The target is a YwqK family antitoxin from a toxin-antitoxin system of Rhodospirillales, or possibly one domain of it.

Target sequence: MRILYYFIRYTFKIKFRFSILFLIYFYPLDFGFAESILIDDLVMREGKYYKIFSNTPFTGHVTGILNGKIKDGKWEGIWKHFYKNGPLGSKIYYENGKKEGPFETYHGNGQVLSRGNYKNGLLHGILEIYDIHGKLKVQRFFKNGSENIQK

Starting minibinder: MDIEEIKERIFKLLDKDLPKALASIIQIIGSNEPEEKKRKVLEEVGEYIKKNDDYKFLYYFIMH

Co-folded model of the target and the binder:
């Protein structure tokens, strides 16, 4: 009786997981707007992202573990990437396809791994790198992409 | 900046001290070196990182 209970429970878990993957695979939502897409379903041509059969640079939202906005084929606004097991991995700001403003990356435990700023695609200001225990390991200063030398 | 020396340092550190390897990667990405030089180095690092699922998130941000 106890073995049958575990067999049923195990079979139910497998069936449930398989059914959800089957639904996701066979019931894609297509609103005719095509405003949400996976990054792997876009192609890069001459520095811009396109849908595979489009001659117009893509504008819309990229969904999934890598997500953010694309405007006229260029990354725009805050872009996030998640670890395979769910936690946030990085948060980086883009403007017209260039890194611009603050960025953070994270260890798998959710603590900050790196923190810094970009200005016109160049490292600018303080760069901080932390170990998995939250200890500061690297602190460097940059101006317009070059390490700033202290007086 | 000796970008080739930094590249060699990155490969030595990736398996040994990820924070320091990442600092060198970020330095290249955000440097004022010619884009072609940066892209060449970042592509080599990216190919190595792409093979490890735990680092896959770095691949997308290194390449963009």

All structures and binding effects here are computed, not measured, and may be mistaken.

## Candidate 1

In the binder's second helix, Ile29 rests against target Lys99 and Tyr118; in its fourth, Phe61 packs on target Ile92. What does I29G/F61Y do?

Prediction: It ranks worse than the starting design, which remains the reference. Tyr61 hydrogen-bonds to target Ser90, but Gly29 gives up the isoleucine's packing and the binder shifts. Glycine may also loosen the helix.

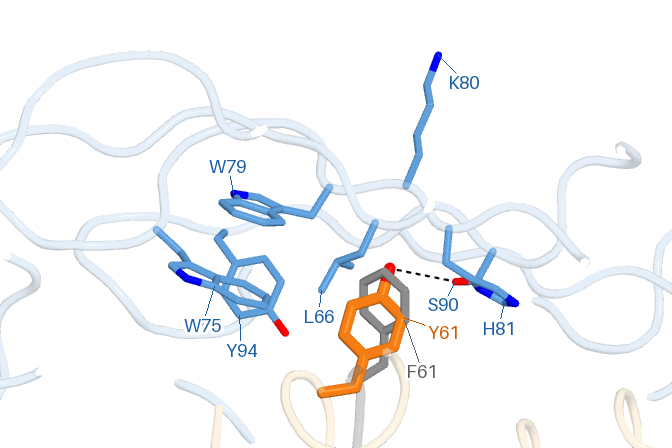
F61Y near target His81 and Ser90, with the old side chain gray, the new one orange and target residues blue. Here and below, any dashes link polar atoms that lie close in one sampled model; the text counts only contacts that most of the models share.

## Candidate 2

Binder Gly30 forms a backbone-to-backbone hydrogen bond with target Leu123, and Phe61's backbone bonds to target Lys99. How does G30R/F61V fare?

Prediction: A large loss, with no reliable placement of the binder. Arginine may crowd a close backbone approach, or valine may underfill the site at 61.

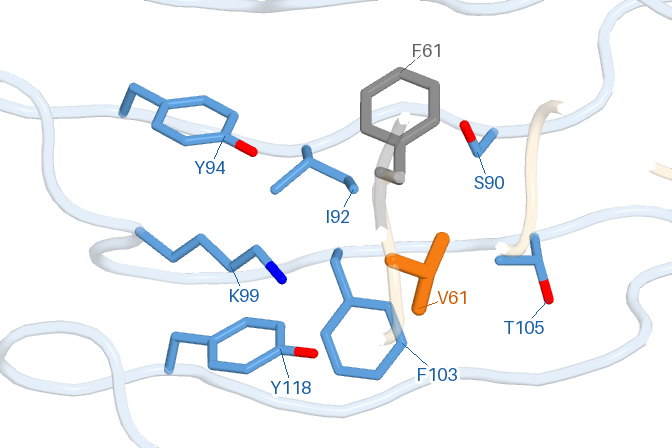
F61V among target Ile92, Lys99 and Phe103.

## Candidate 3

Binder Ser31, in a loop, only grazes target Leu122 and Gly145. Does S31T matter?

Prediction: The edit is harmless but brings no gain. Although the binder shifts, threonine keeps the same faint contacts, suggesting room for a small polar residue.

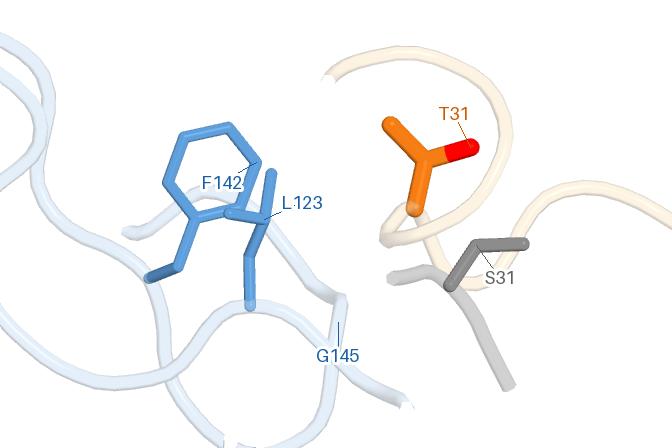
S31T beside target Leu123, Phe142 and Gly145.

## Candidate 4

Binder loop residue Asn32 hydrogen-bonds to target Ser146, while Phe57, in the fourth helix, lies against target His81, Tyr83 and Gly89. What about N32Y/F57M?

Prediction: The pair ranks level with the reference. Tyr32 loses the hydrogen bond, while Met57 keeps the phenylalanine's partners and adds target Phe82. An aromatic ring seems dispensable at 57.

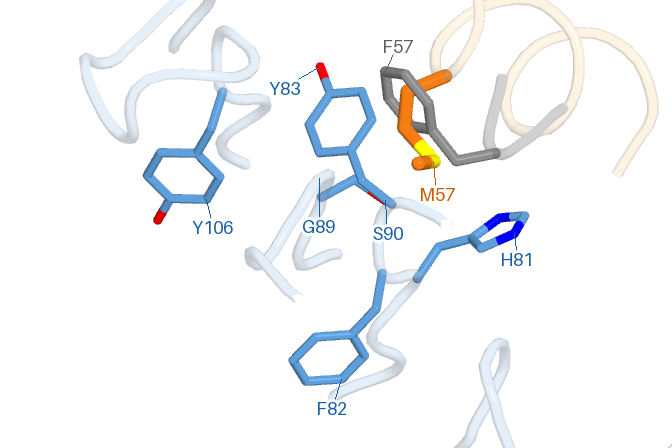
F57M with target His81, Phe82, Tyr83 and Gly89.

## Candidate 5

What if N32Y alone replaces the binder asparagine that bonds to target Ser146?

Prediction: Binding is computed to stay about the same. In a shifted pose, Tyr32 leans on Ser146 and hydrogen-bonds to the backbone of target Glu147, apparently an even trade.

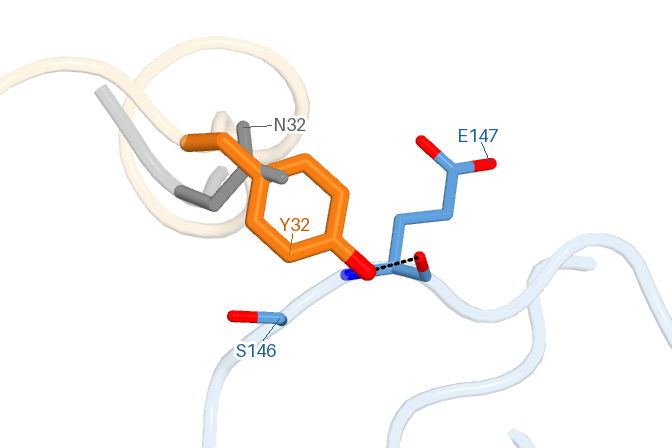
N32Y near target Ser146 and Glu147, with the old binder overlaid on the new pose.

## Candidate 6

Binder Ile29 packs on target Lys99 and Tyr118, and Phe61 on target Ile92. How does the polar pair I29K/F61N compare?

Prediction: It is computed to be unfavorable. The binder moves, and Lys29 merely brushes target Gly145. Asn61 reaches target Ile92 and Phe103, but burying an amide against such nonpolar groups may be costly.

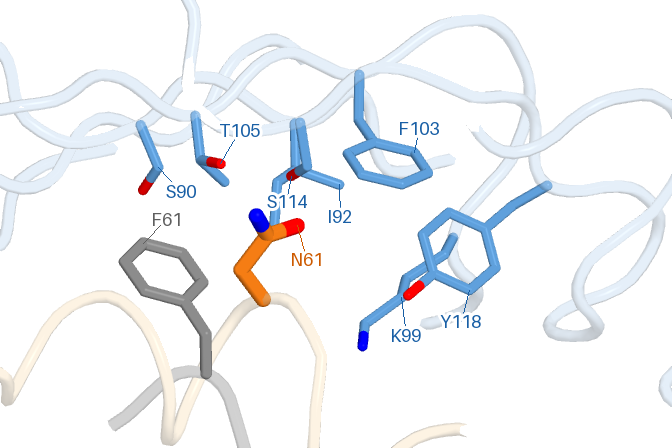
F61N among target Ile92, Lys99, Phe103 and Tyr118.

## Candidate 7

Binder Ser31 sits lightly against target Leu122 and Gly145. What happens with S31H?

Prediction: The edit is predicted to weaken binding. His31 finds no lasting partner, and the binder shifts, losing packing at Ala23 and Ile26. Threonine caused similar movement without penalty, so the contacts leave the loss unexplained.

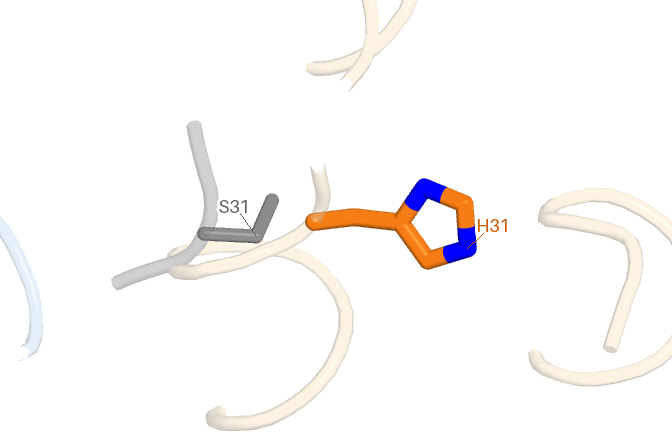
S31H, with the old binder overlaid on the new pose and no target residue near enough to draw.

## Candidate 8

Binder Phe57 covers target His81, Tyr83 and Gly89, and one helical turn later Phe61 meets target Ile92. What comes of F57P/F61M?

Prediction: A gain, and this candidate becomes the reference. Pro57 keeps the old partners and adds target Ser90 and Thr105. Met61 retains Ile92 and reaches target Phe103. A compact ring and a flexible nonpolar chain may fit these strands better than bulky aromatics, though their contributions are not separated here.

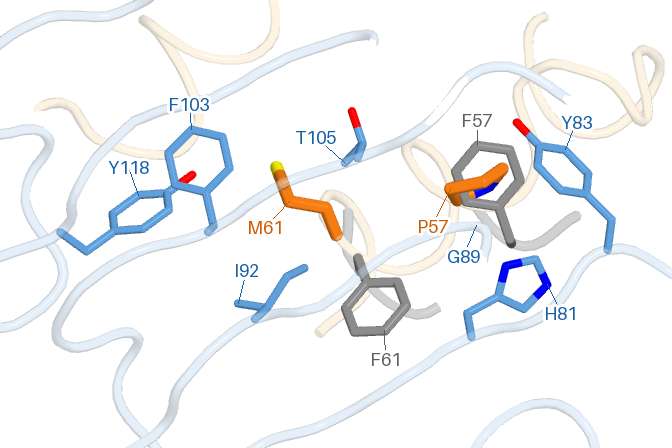
F57P/F61M against target His81, Tyr83, Ile92, Phe103 and Thr105.

## Candidate 9

Binder Lys56, in the fourth helix, makes only glancing contact with target His81. What is the effect of K56M?

Prediction: The edit is predicted to strengthen binding and joins the reference. Met56 hardly touches His81 either, so direct contact explains little. Elsewhere, binder Ala23 gains target Ile129, and Met61 replaces Ile29 against target Tyr118. Removing a charge at the interface's edge may help.

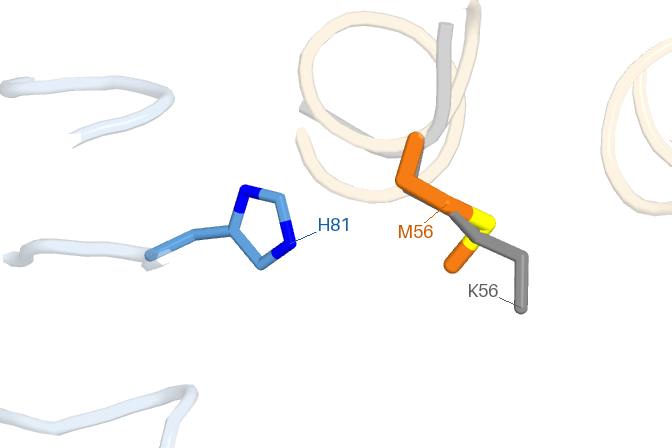
K56M beside target His81.

## Candidate 10

In the binder's second helix, Ala23 packs on target Ile129 and Val138, while Ile29 now skims target Lys99, Tyr118 and Gly121. Where does A23Q/I29P rank?

Prediction: Far worse. Gln23 keeps only Val138, and the displaced binder loses both Gly30's backbone bond and the salt bridge from its Asp53 to target Lys84. Glutamine may suit the nonpolar patch poorly, and proline may distort this helix.

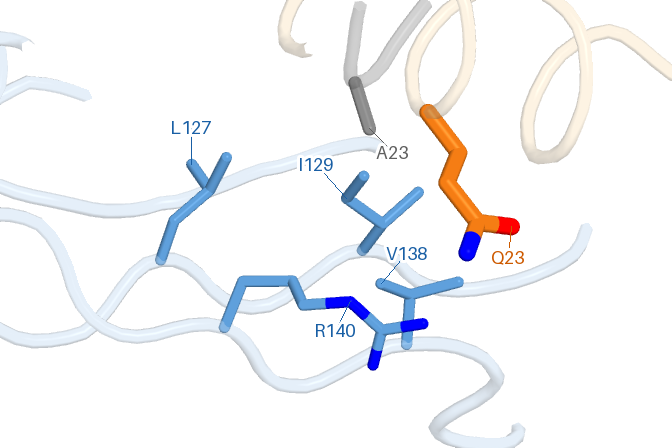
A23Q facing target Leu127, Ile129, Val138 and Arg140.

## Candidate 11

Binder Ala23 sits on target Ile129 and Val138, and Asp53, in the fourth helix, pairs with target Lys84. What does A23G/D53H do?

Prediction: The pair is strongly harmful. The binder shifts, Gly23 scarcely reaches Ile129, and His53 has no stable contact. Losing the methyl group, the charge pair or both could be responsible.

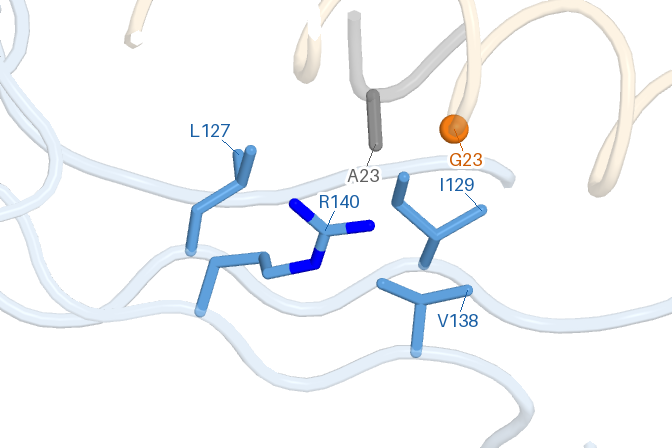
A23G near target Ile129 and Val138.

## Candidate 12

Binder Ser24, in the second helix, just reaches target Arg140, as Met56 does target His81. Does S24D/M56T change things?

Prediction: Binding is expected to be essentially unchanged. Asp24 forms a salt bridge with Arg140, and Thr56 packs on target His81 and Tyr83. The cost of taking charges out of water may cancel the bridge's benefit, or the edits may offset each other.

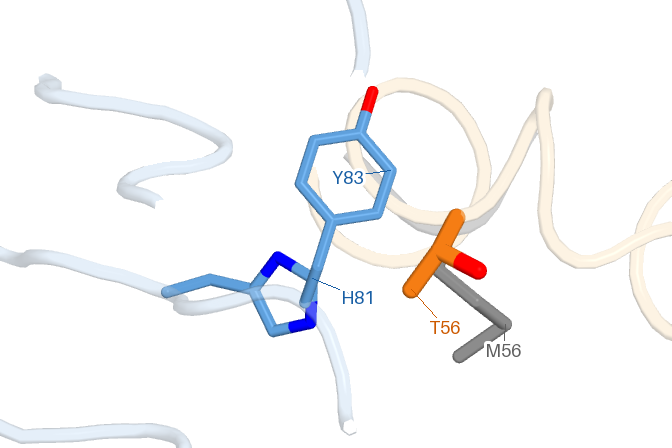
M56T with target His81 and Tyr83.

## Candidate 13

Binder Lys20, in the second helix, grazes target Val138 and Arg140, and Pro57 nestles against target His81, Tyr83, Gly89 and Thr105. How does K20A/P57Q fare?

Prediction: It ranks worse. Ala20 keeps the same faint contacts, but Gln57 holds only Tyr83, and the binder's Asp53 salt bridge disappears. Lost packing at 57 is the likelier cause, though it is not isolated.

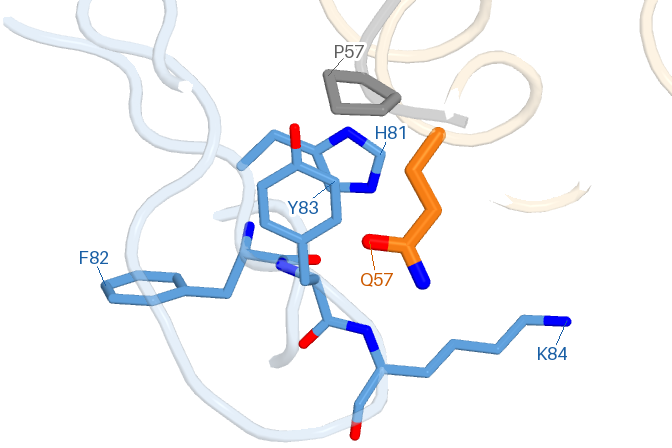
P57Q near target His81, Tyr83 and Lys84, with the old binder overlaid on the new pose.

## Candidate 14

Binder Met56 brushes target His81, and Met61 lies among target Ile92, Phe103 and Tyr118. What if M56K/M61F restores both starting residues?

Prediction: A large loss. Phe61 keeps those partners and adds target Thr105, which binder Pro57 loses, so the ring may crowd the proline. Lys56 still only grazes His81, but it undoes the gain of candidate 9 and probably shares the blame.

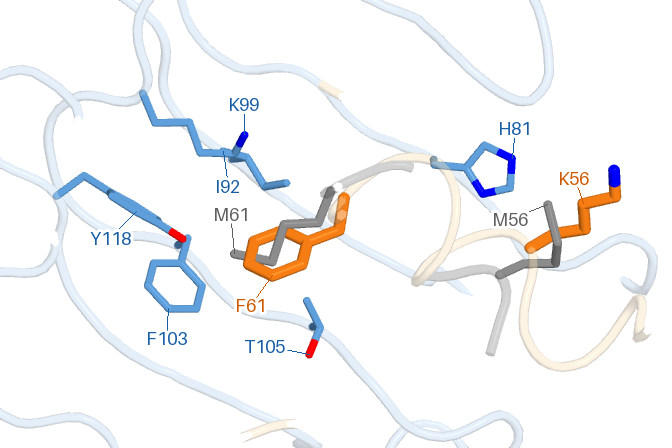
M56K/M61F with target His81, Ile92, Phe103, Thr105 and Tyr118.

## Candidate 15

Binder Ile29 touches the target lightly. The terminal His64 hydrogen-bonds to target Tyr49, packs on Trp75 and makes backbone bonds with Tyr94 and Lys99. What follows from I29V/H64V?

Prediction: The pair is computed to be unfavorable. Val29 remains a marginal contact, while Val64 loses the histidine's bonds and packing, the more plausible source of the loss.

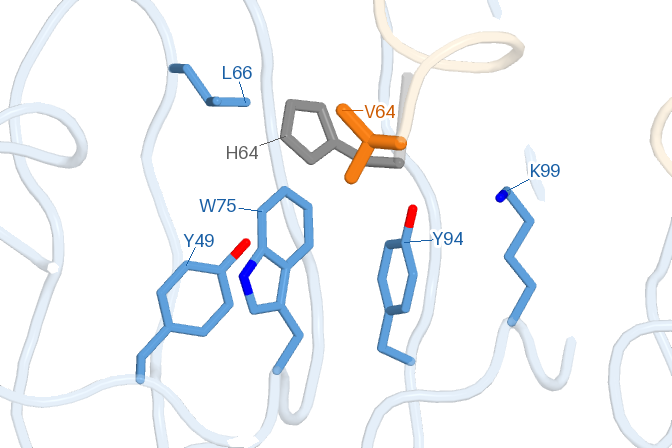
H64V near target Tyr49, Trp75, Tyr94 and Lys99.

## Candidate 16

Binder Ile26, in the second helix, packs on target Leu123 and Leu127; Ile49, in the third, has no regular target contact. What does I26V/I49L do?

Prediction: The pair is helpful, and both edits enter the reference. Val26 keeps Leu127 and trades Leu123 for target Phe142. As the binder shifts, its Leu18 meets target Leu113, and its Pro19 meets His107 and Tyr130. Valine may let the helix settle better, but similar shifts accompanied losses, and Leu49, still off the interface, could act through the binder's fold.

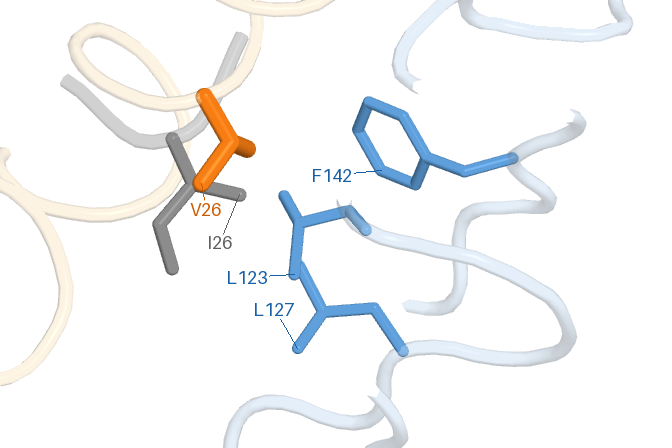
I26V among target Leu123, Leu127 and Phe142, with the old binder overlaid on the new pose.

## Candidate 17

Binder Ala23 rests on target Val138, and Met63, in the fourth helix, just touches target Lys99. How does A23F/M63R compare?

Prediction: It ranks worse despite new contacts. Phe23 spreads over target Ile129, Val138 and Arg140, while Arg63 packs on target Trp75 and makes a backbone bond with Lys99. Binder Met61 loses target Thr105, but the contacts offer no clear explanation.

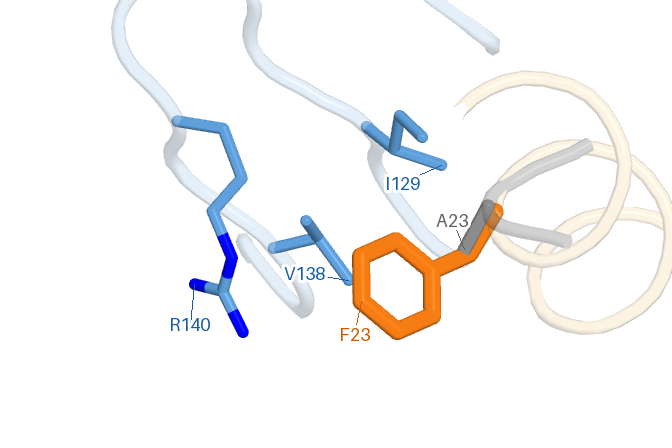
A23F against target Ile129, Val138 and Arg140.

## What the predictions favor

The best design is candidate 16, carrying I26V/I49L/K56M/F57P/M61 in place of the starting residues at those positions, with methionine replacing Phe61. It ranks far better than the start, and its interface is predicted with confidence.

Final minibinder: MDIEEIKERIFKLLDKDLPKALASIVQIIGSNEPEEKKRKVLEEVGEYLKKNDDYMPLYYMIMH

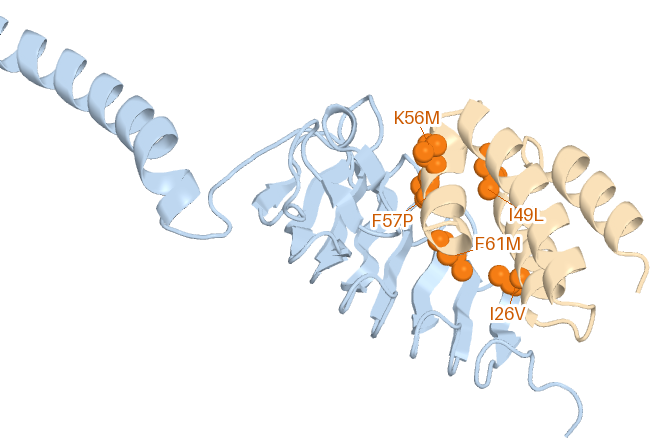
The final complex, with the target pale blue, the binder pale orange and side chains that differ from the start as orange spheres.

The predictions favor modest nonpolar side chains laid across the target's strands. On the binder's fourth helix, that means compact Pro57 against target Tyr83, Gly89 and Thr105, and flexible Met61 against Phe103, Thr105 and Leu127. Binder Tyr60 covers target Leu66 and His81, Asp53 stays beside Lys84, and methionine is preferred to lysine at 56.

On the second helix, binder Leu18, Pro19 and Leu22 supply packing, with small Ala23 on target Val138 and Val26 on Leu127 and Phe142. Gly30 allows a close backbone bond, now with target Glu147.

Binder positions 24 and 32 appear tolerant, while 31 accepts threonine but not histidine. Changes best avoided include replacing Ala23, Ile29, Gly30, Asp53 or His64 and putting polar residues at 57 or 61, though all this evidence comes from paired edits. Extra contacts alone, even a salt bridge, do not ensure a predicted gain.